# Designing a minibinder for a GIY-YIG domain

How does a small helical protein grip a surface where positive charges and oily side chains sit close together? Burying a charge means stripping away its water, while hydrophobic groups benefit from being covered. This arginine-rich site on a GIY-YIG catalytic domain-containing protein from Burkholderiales posed both problems to a 69-residue minibinder.

Target sequence: MNLPTESRRALVRQYKETPRPAGVYVIRNGSNGRVYVGGSLDVEGAMNRARFELNMRSHRNKALGQDWIEHGAGHFSFEVIDRVKERDDPAFDRKAELDRLLSLWQEELQCFGPKGYNTR

Starting binder: QMTLEEFERLLVEEADERYKELLAARRAARGGEETAEDELEDDEFYRQFMKAAEERIGRELEEFAAAQQ

This is the structural model for those sequences.
Amino acid sequence: MNLPTESRRALVRQYKETPRPAGVYVIRNGSNGRVYVGGSLDVEGAMNRARFELNMRSHRNKALGQDWIEHGAGHFSFEVIDRVKERDDPAFDRKAELDRLLSLWQEELQCFGPKGYNTR
Amino acid sequence: QMTLEEFERLLVEEADERYKELLAARRAARGGEETAEDELEDDEFYRQFMKAAEERIGRELEEFAAAQQ
Repeated sequence: MNLPTESRRALVRQYKETPRPAGVYVIRNGSNGRVYVGGSLDVEGAMNRARFELNMRSHRNKALGQDWIEHGAGHFSFEVIDRVKERDDPAFDRKAELDRLLSLWQEELQCFGPKGYNTR
Repeated sequence: QMTLEEFERLLVEEADERYKELLAARRAARGGEETAEDELEDDEFYRQFMKAAEERIGRELEEFAAAQQ
């Protein structure tokens, strides 16, 4: 069945115009409790990218990638755990706020070292 | 002989391999370890690549379907 050309173009146009939340997400291995804590200016897109790359064995974090293959994707969960509060101030630096939130959550969840996936 | 579904699968497989090649080349050009900045750059690349791939695959599927009529 063919997709209508106008419907596809409308979906792409709508996607481009939809705000993309910046935030912090967690990938949790339910089998061993290890976590990967990441941040993105498009947090939903980043989780989609992570799933895609993990399935294709192309994710940069090798320990996470190894566990993904070994334990299976079904043992992992993805969750947005914080979002950058949007402000109308032109001087507001979304990236700086994201970096601050990411650092806070990475320390809180202790995602560095052998109990997590992140590297410094 | 090739169905629309089979052709779509082929196009997706080709796009997936292209993504891996380009991603590897971009990471090699940066030369670094995983960093927050590199993750943001990969996020942007993924988004741009997927958008372009979806648009191209859509066009090729339409052309393929039309040629089968």

All structures and binding effects here were computed, and experiments might show something different. Each variant was built from and compared with the working design, the best sequence up to that point.

## L40I+D43A+E54L

In the binder's second helix, Leu40 rested against target Ser40, Leu41 and Lys95. Binder Asp43 hydrogen-bonded to target Ser40, touched Ala46 and formed a salt bridge with Arg49, while binder Glu54 had no steady partner.

Replacing all three was predicted to impair binding severely. No reliable bound structure emerged, so the lost aspartate interactions were only one possible cause.

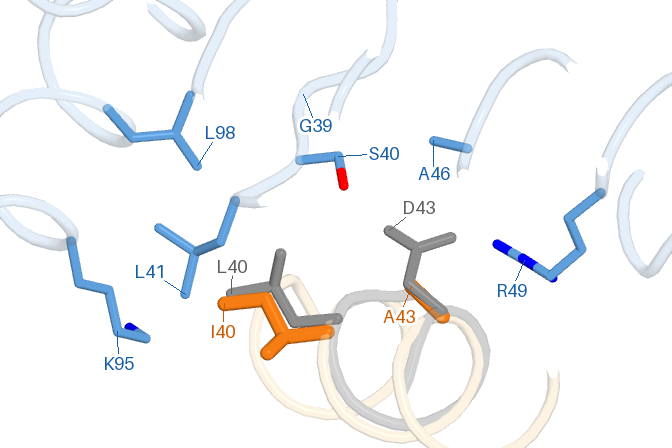
L40I and D43A overlaid on the working design near target Ser40, Leu41 and Arg49, with old side chains gray, new ones orange and target residues blue. Dashes in these pictures mark polar contacts in a single prediction; the text counts only contacts that most of the models share.

## Y19M+Y46L+E54D

This variant shortened Glu54 and replaced two binder tyrosines. Tyr19, in the first helix, touched target Phe52 and hydrogen-bonded to Glu53. Tyr46, in the second, lay against target Asn48, Arg49 and Phe52.

Predicted binding was greatly impaired, and the binder's placement became uncertain. Removing two rings from around Phe52 may have undone the packing there.

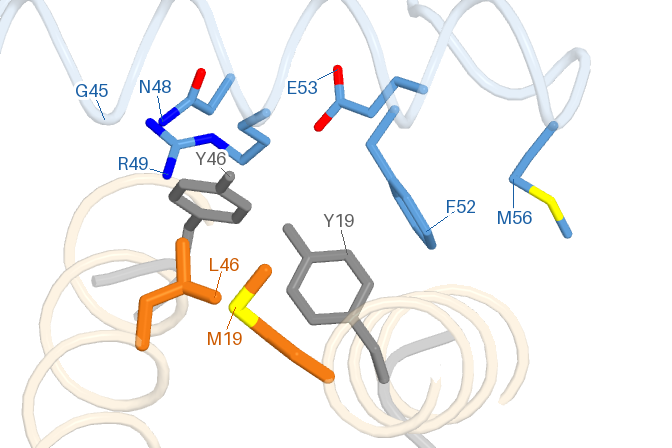
Y19M and Y46L beside target Arg49, Phe52 and Glu53.

## D43Y

Binder Asp43, the partner of target Ser40 and Arg49, became tyrosine. This alone was predicted to impair binding sharply. The new contacts were unclear, but a bulky neutral ring probably could not replace a compact carboxylate serving two polar partners.

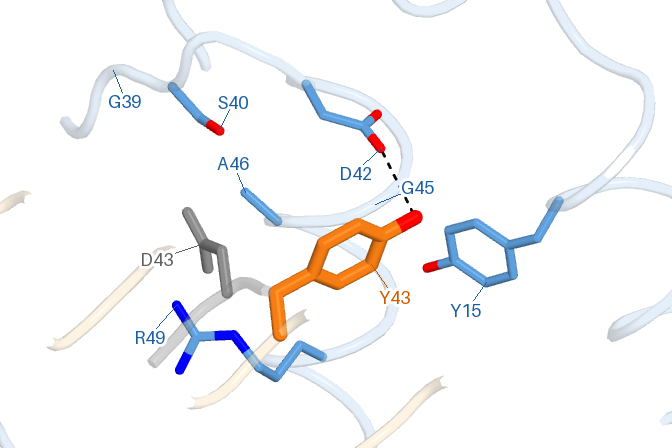
D43Y near target Ser40, Ala46 and Arg49.

## E34N+D42T+E62D

From the binder's connecting loop, Glu34 hydrogen-bonded to target Tyr36 and Asn61 and leaned on Arg60. In its second helix, Asp42 formed salt bridges with target Arg49 and Arg60, while Glu62 had no regular contact.

Together, the substitutions were predicted to impair binding heavily and gave no dependable complex. Losing two negative charges near Arg60 was a plausible cause.

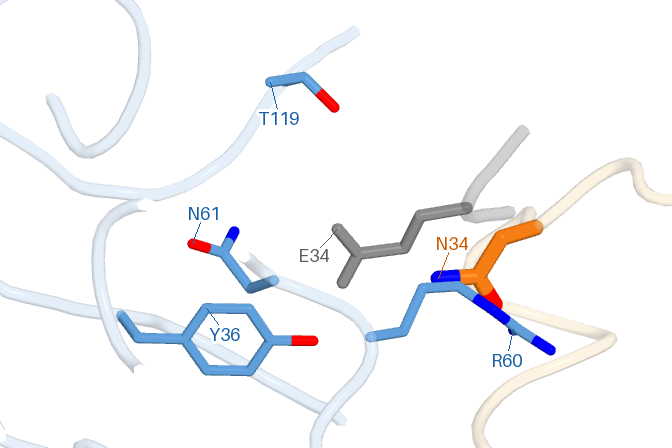
E34N overlaid on the working design near target Tyr36, Arg60 and Asn61.

## Y19F

Phenylalanine kept the ring that binder Tyr19 laid against target Phe52, without the hydroxyl available to Glu53. The change was predicted to impair binding greatly. Although the variant could not be placed reliably, so small a chemical difference suggested that the hydrogen bond mattered.

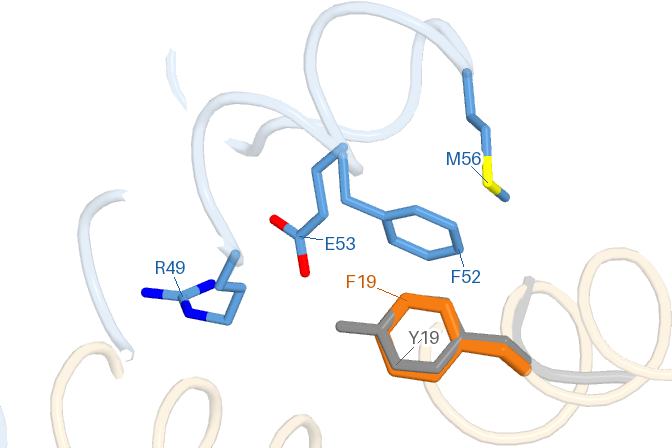
Y19F overlaid on the working design beside target Phe52 and Glu53.

## E34V+E39Q+Y46L

Binder Glu39, in the second helix, paired with target Arg49 and Arg60. It changed along with Glu34, another Arg60 partner, and Tyr46, which covered target Phe52.

Modelled binding was severely impaired, with no clear bound arrangement. Lost charge, lost aromatic packing or both could have been responsible.

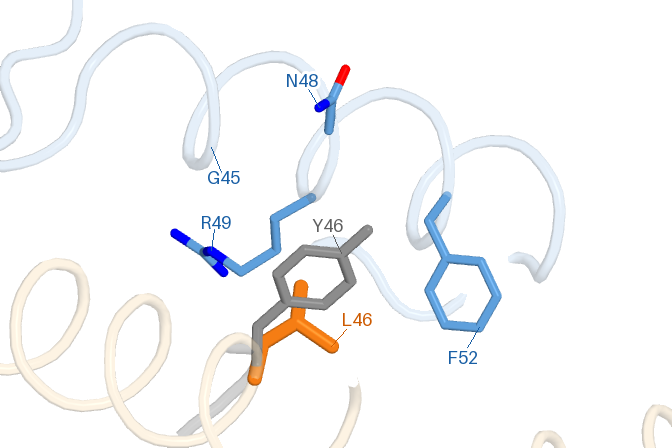
Y46L overlaid on the working design near target Asn48, Arg49 and Phe52.

## Y19E+D42W+Y46E

Both binder tyrosines around target Phe52 became glutamate, and the arginine-bridging Asp42 became tryptophan. This was predicted to impair binding drastically. The contacts could not be assigned, but the chemistry looked mismatched, with acids at an aromatic patch and a large ring where an acid had met two arginines.

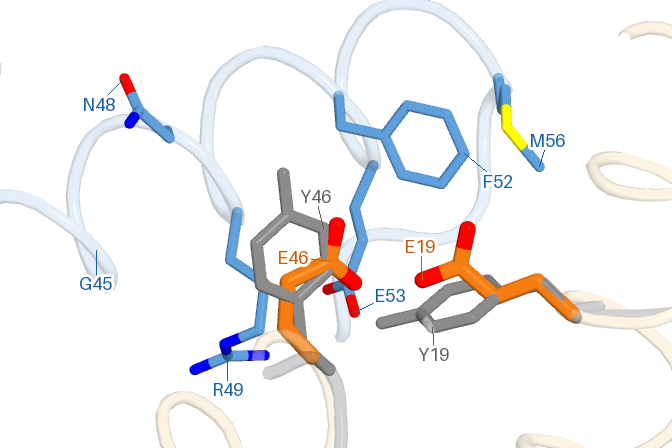
Y19E and Y46E overlaid on the working design around target Arg49, Phe52 and Glu53.

## Y46L

Here leucine replaced only binder Tyr46, the neighbor of target Asn48, Arg49 and Phe52. That was enough to impair predicted binding strongly and leave the complex poorly defined. Hydrophobicity alone seemed insufficient, perhaps because branched leucine lacks the reach and flat face of a ring.

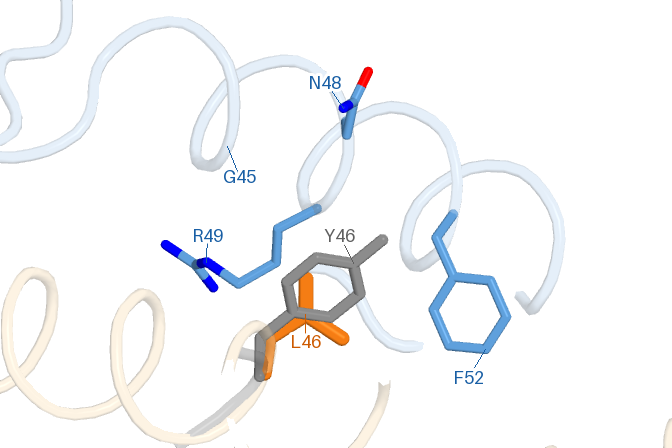
Y46L overlaid on the working design beside target Asn48, Arg49 and Phe52.

## D42N

Binder Asp42, which bridged target Arg49 and Arg60, became its neutral counterpart, asparagine. Binding was predicted to be greatly impaired, and no trustworthy structure resulted. Because these side chains are nearly the same size, the missing charge was the likeliest explanation.

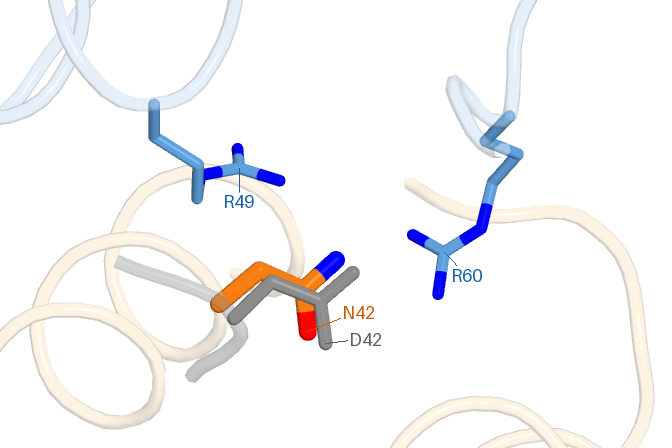
D42N overlaid on the working design with target Arg49 and Arg60.

## E34P

Proline replaced binder Glu34, the loop's link to target Tyr36, Arg60 and Asn61. It was predicted to impair binding, though less drastically than the preceding variants. The new geometry was uncertain, but proline cannot make glutamate's side-chain hydrogen bonds and may also have reshaped the loop.

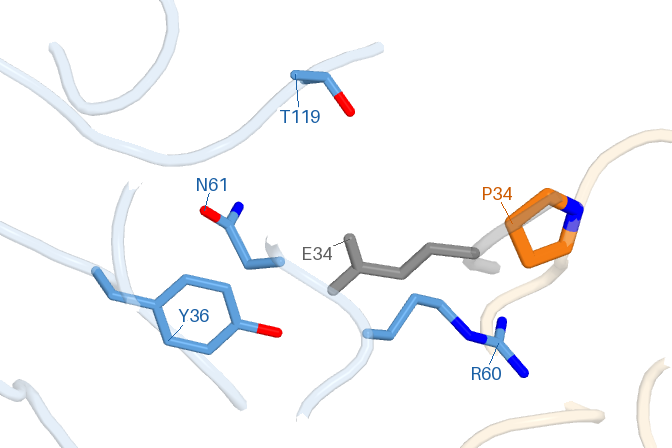
E34P near target Tyr36, Arg60, Asn61 and Thr119.

## E39D+L40K+D43V

This variant altered binder Glu39 and Asp43, both paired with target Arg49, and Leu40, which touched target Leu41 and Lys95. A large impairment of binding was predicted, with no settled placement. Shortening one acid, removing another and putting a positive charge near Lys95 could each have contributed.

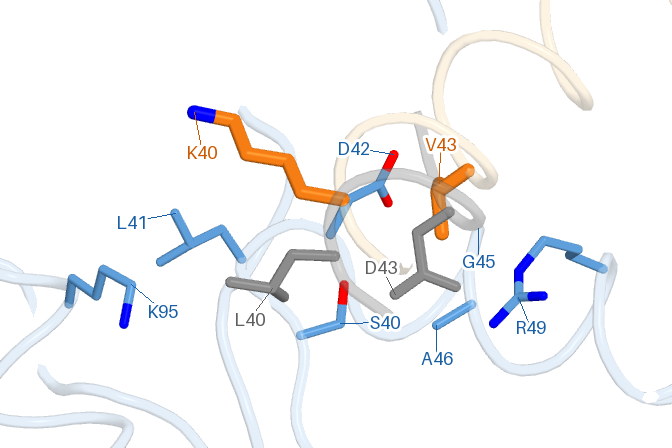
L40K and D43V near target Ser40, Leu41, Arg49 and Lys95.

## L40Y+D43Y+E54Y

Tyrosines replaced binder Leu40 and Asp43, both next to target Ser40, and the unpartnered Glu54. The trio was predicted to impair binding severely and yielded no reliable contacts. D43Y had been very costly alone, so this revealed little about the other two positions.

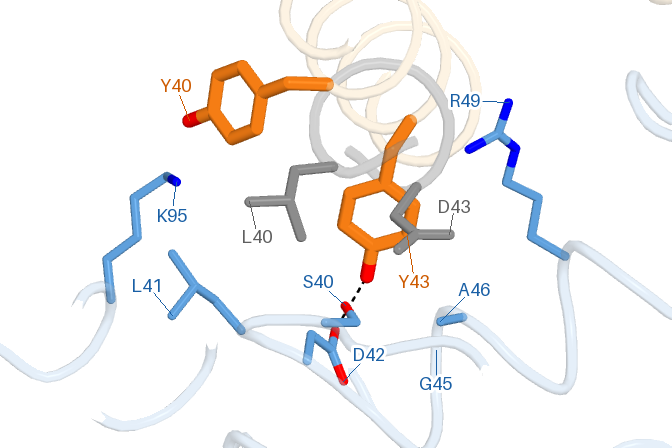
L40Y and D43Y beside target Ser40, Leu41, Arg49 and Lys95.

## D16G+E39R+E55P

Binder Asp16, in the first helix, touched target Phe52 and Met56. In the second helix, Glu39 paired with target Arg49 and Arg60, and Glu55 had no lasting contact.

Changing them greatly impaired computed binding and left the interface unresolved. Arginine may have been repelled by the target's arginines, while glycine and proline both tend to destabilize helices.

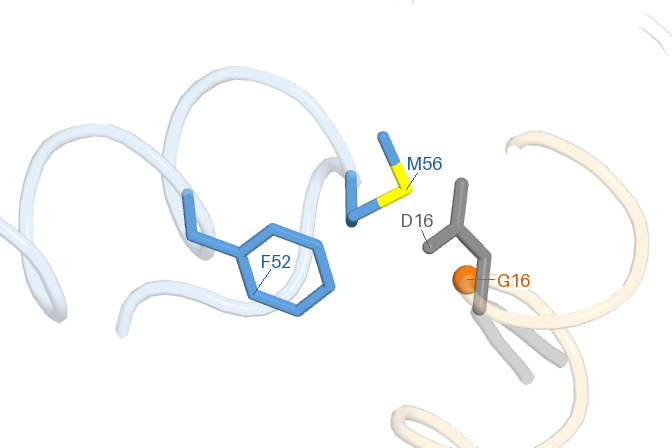
D16G next to target Phe52 and Met56.

## D16P+E34I+E39P

Prolines entered both binder helices, at Asp16 beside target Phe52 and Glu39 beside target Arg49, while isoleucine replaced the hydrogen-bonding Glu34. The combination was predicted to impair binding sharply. With no dependable structure to inspect, distorted helices and lost polar contacts both remained plausible reasons.

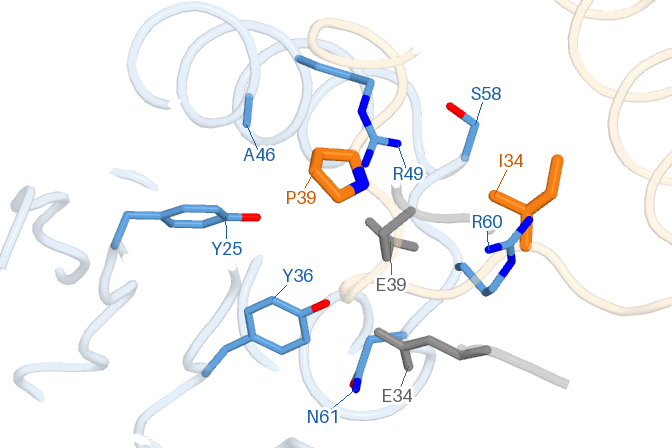
E34I and E39P overlaid on the working design near target Tyr36, Arg49, Arg60 and Asn61.

## M50Y

Met50, in the binder's second helix, nestled against target Phe52. A tyrosine there was predicted to impair binding heavily, and its contacts could not be established. The rigid ring may not have fitted a space that suited flexible methionine.

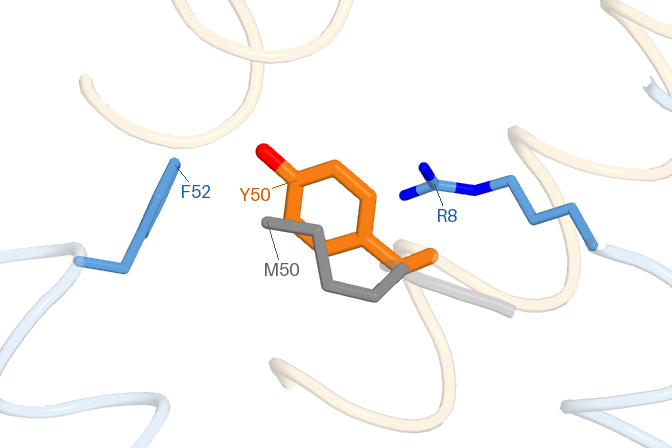
M50Y with target Arg8 and Phe52.

## D38A

Binder Asp38, early in the second helix, only grazed target Arg60. Replacing it with alanine was predicted to improve binding greatly, and this variant displaced the starting sequence as the working design.

Ala38 also just brushed Arg60, so direct contacts did not explain the gain. Alanine favors helices, and removing a charge between binder Glu37 and Glu39 may have eased internal repulsion, steadying the segment that faced the target's arginines.

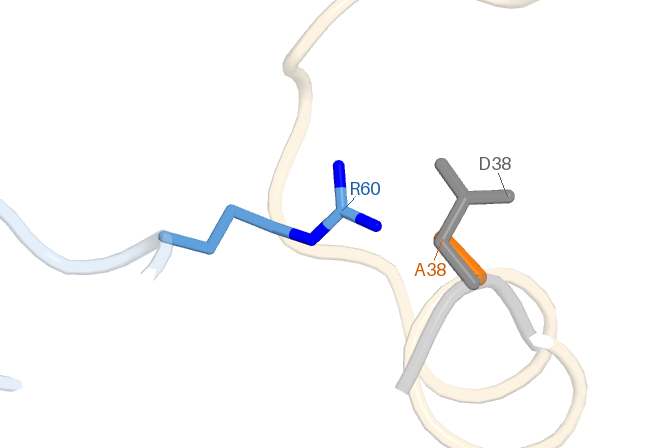
D38A near target Arg60.

## G31Q

With Ala38 in place, glutamine replaced Gly31, a binder loop residue without a steady target contact. This was predicted to impair binding.

Gln31 found no partner either. Elsewhere, binder Glu34 lost hydrogen bonds to target Asn61 and Thr119, and binder Asp42 lost its packing against Arg49. Glycine permits backbone angles that are difficult for other residues, so it may have helped the loop position these acids.

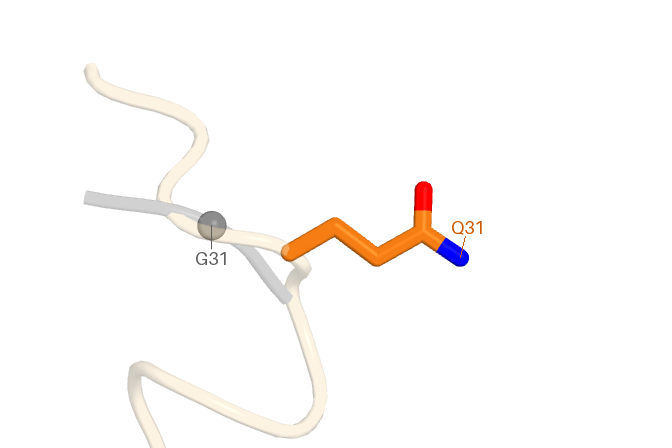
G31Q, with no target residue close enough to be drawn.

## Q1S+R56Q+G58D

Gln1 sat at the binder's amino terminus, and Arg56 and Gly58 lay in its second helix. None consistently touched the target. Their joint replacement was predicted to improve binding, and all three substitutions joined D38A in the working design.

Ser1 and Gln56 remained unpartnered, but Asp58 formed a salt bridge with target Arg9. Binder Glu8 also gained a bridge to that arginine, and binder Val12 settled against target Thr5 and Arg8. This broader interface plausibly explained the gain, although no substitution was tested alone.

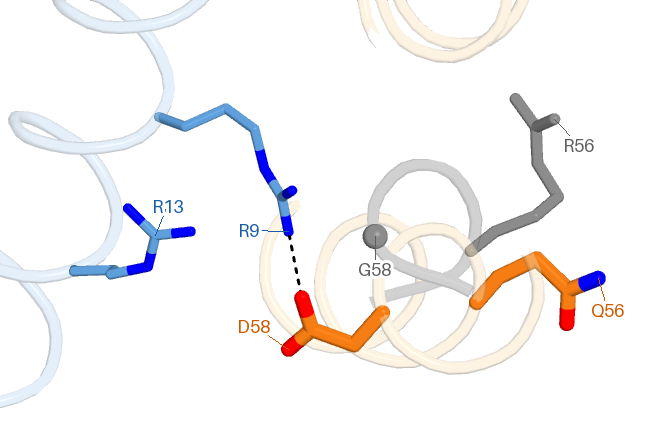
R56Q and G58D with target Arg9 and Arg13.

## M50E

Binder Met50, now touching target Val12 as well as Phe52, became glutamate. Predicted binding was impaired, so methionine stayed.

Glu50 made no steady contact, and the binder's own Val12 lost its packing against target Arg8. A carboxylate was probably a poor match for these hydrophobic neighbors.

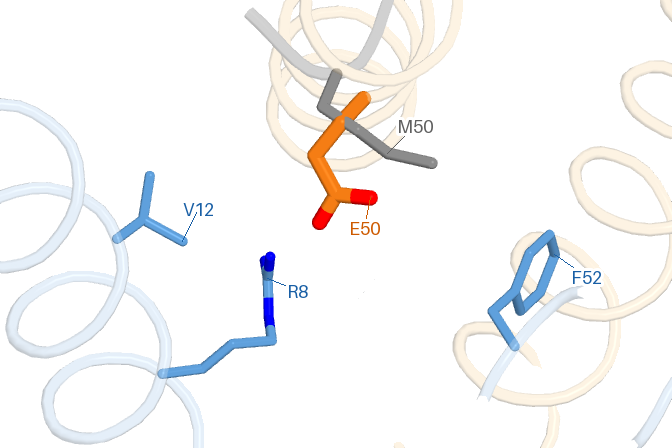
M50E near target Arg8, Val12 and Phe52.

## The resulting design

The best design overall carried Q1S+D38A+R56Q+G58D. It was predicted to bind far better than the start, with a confidently modelled interface.

Final binder: SMTLEEFERLLVEEADERYKELLAARRAARGGEETAEAELEDDEFYRQFMKAAEEQIDRELEEFAAAQQ

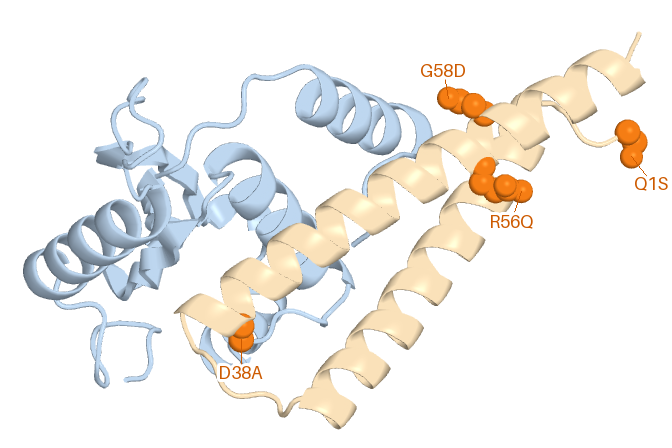
The whole final complex, with the target pale blue, the binder pale orange and side chains that differ from the start shown as orange spheres.

## What this target wants from a binder

The predictions favored acids placed against specific partners. Binder Glu39 and Asp42 engaged target Arg49 and Arg60, Asp43 linked target Ser40 and Arg49, and Glu34 hydrogen-bonded to target Tyr36, Asn61 and Thr119. Single substitutions supported positions 34, 42 and 43, whereas Glu39 and the neighboring hydrophobic Leu40 changed only in combinations. In the best design, binder Glu8, Glu54 and Asp58 formed another acidic cluster around target Arg9.

Around target Phe52, the predictions favored a ring with a hydroxyl at binder position 19, tyrosine over leucine at 46, and flexible, nonpolar methionine at 50. Residues with little or no target contact mattered too, with alanine preferred at 38 and glycine at 31.

The changes to avoid, by these predictions, were neutralizing the acids that met arginines, putting a large ring at 43 or 50, and placing charge against the hydrophobic patch. Even on this arginine-rich surface, an acid appeared useful mainly where it had a partner within reach.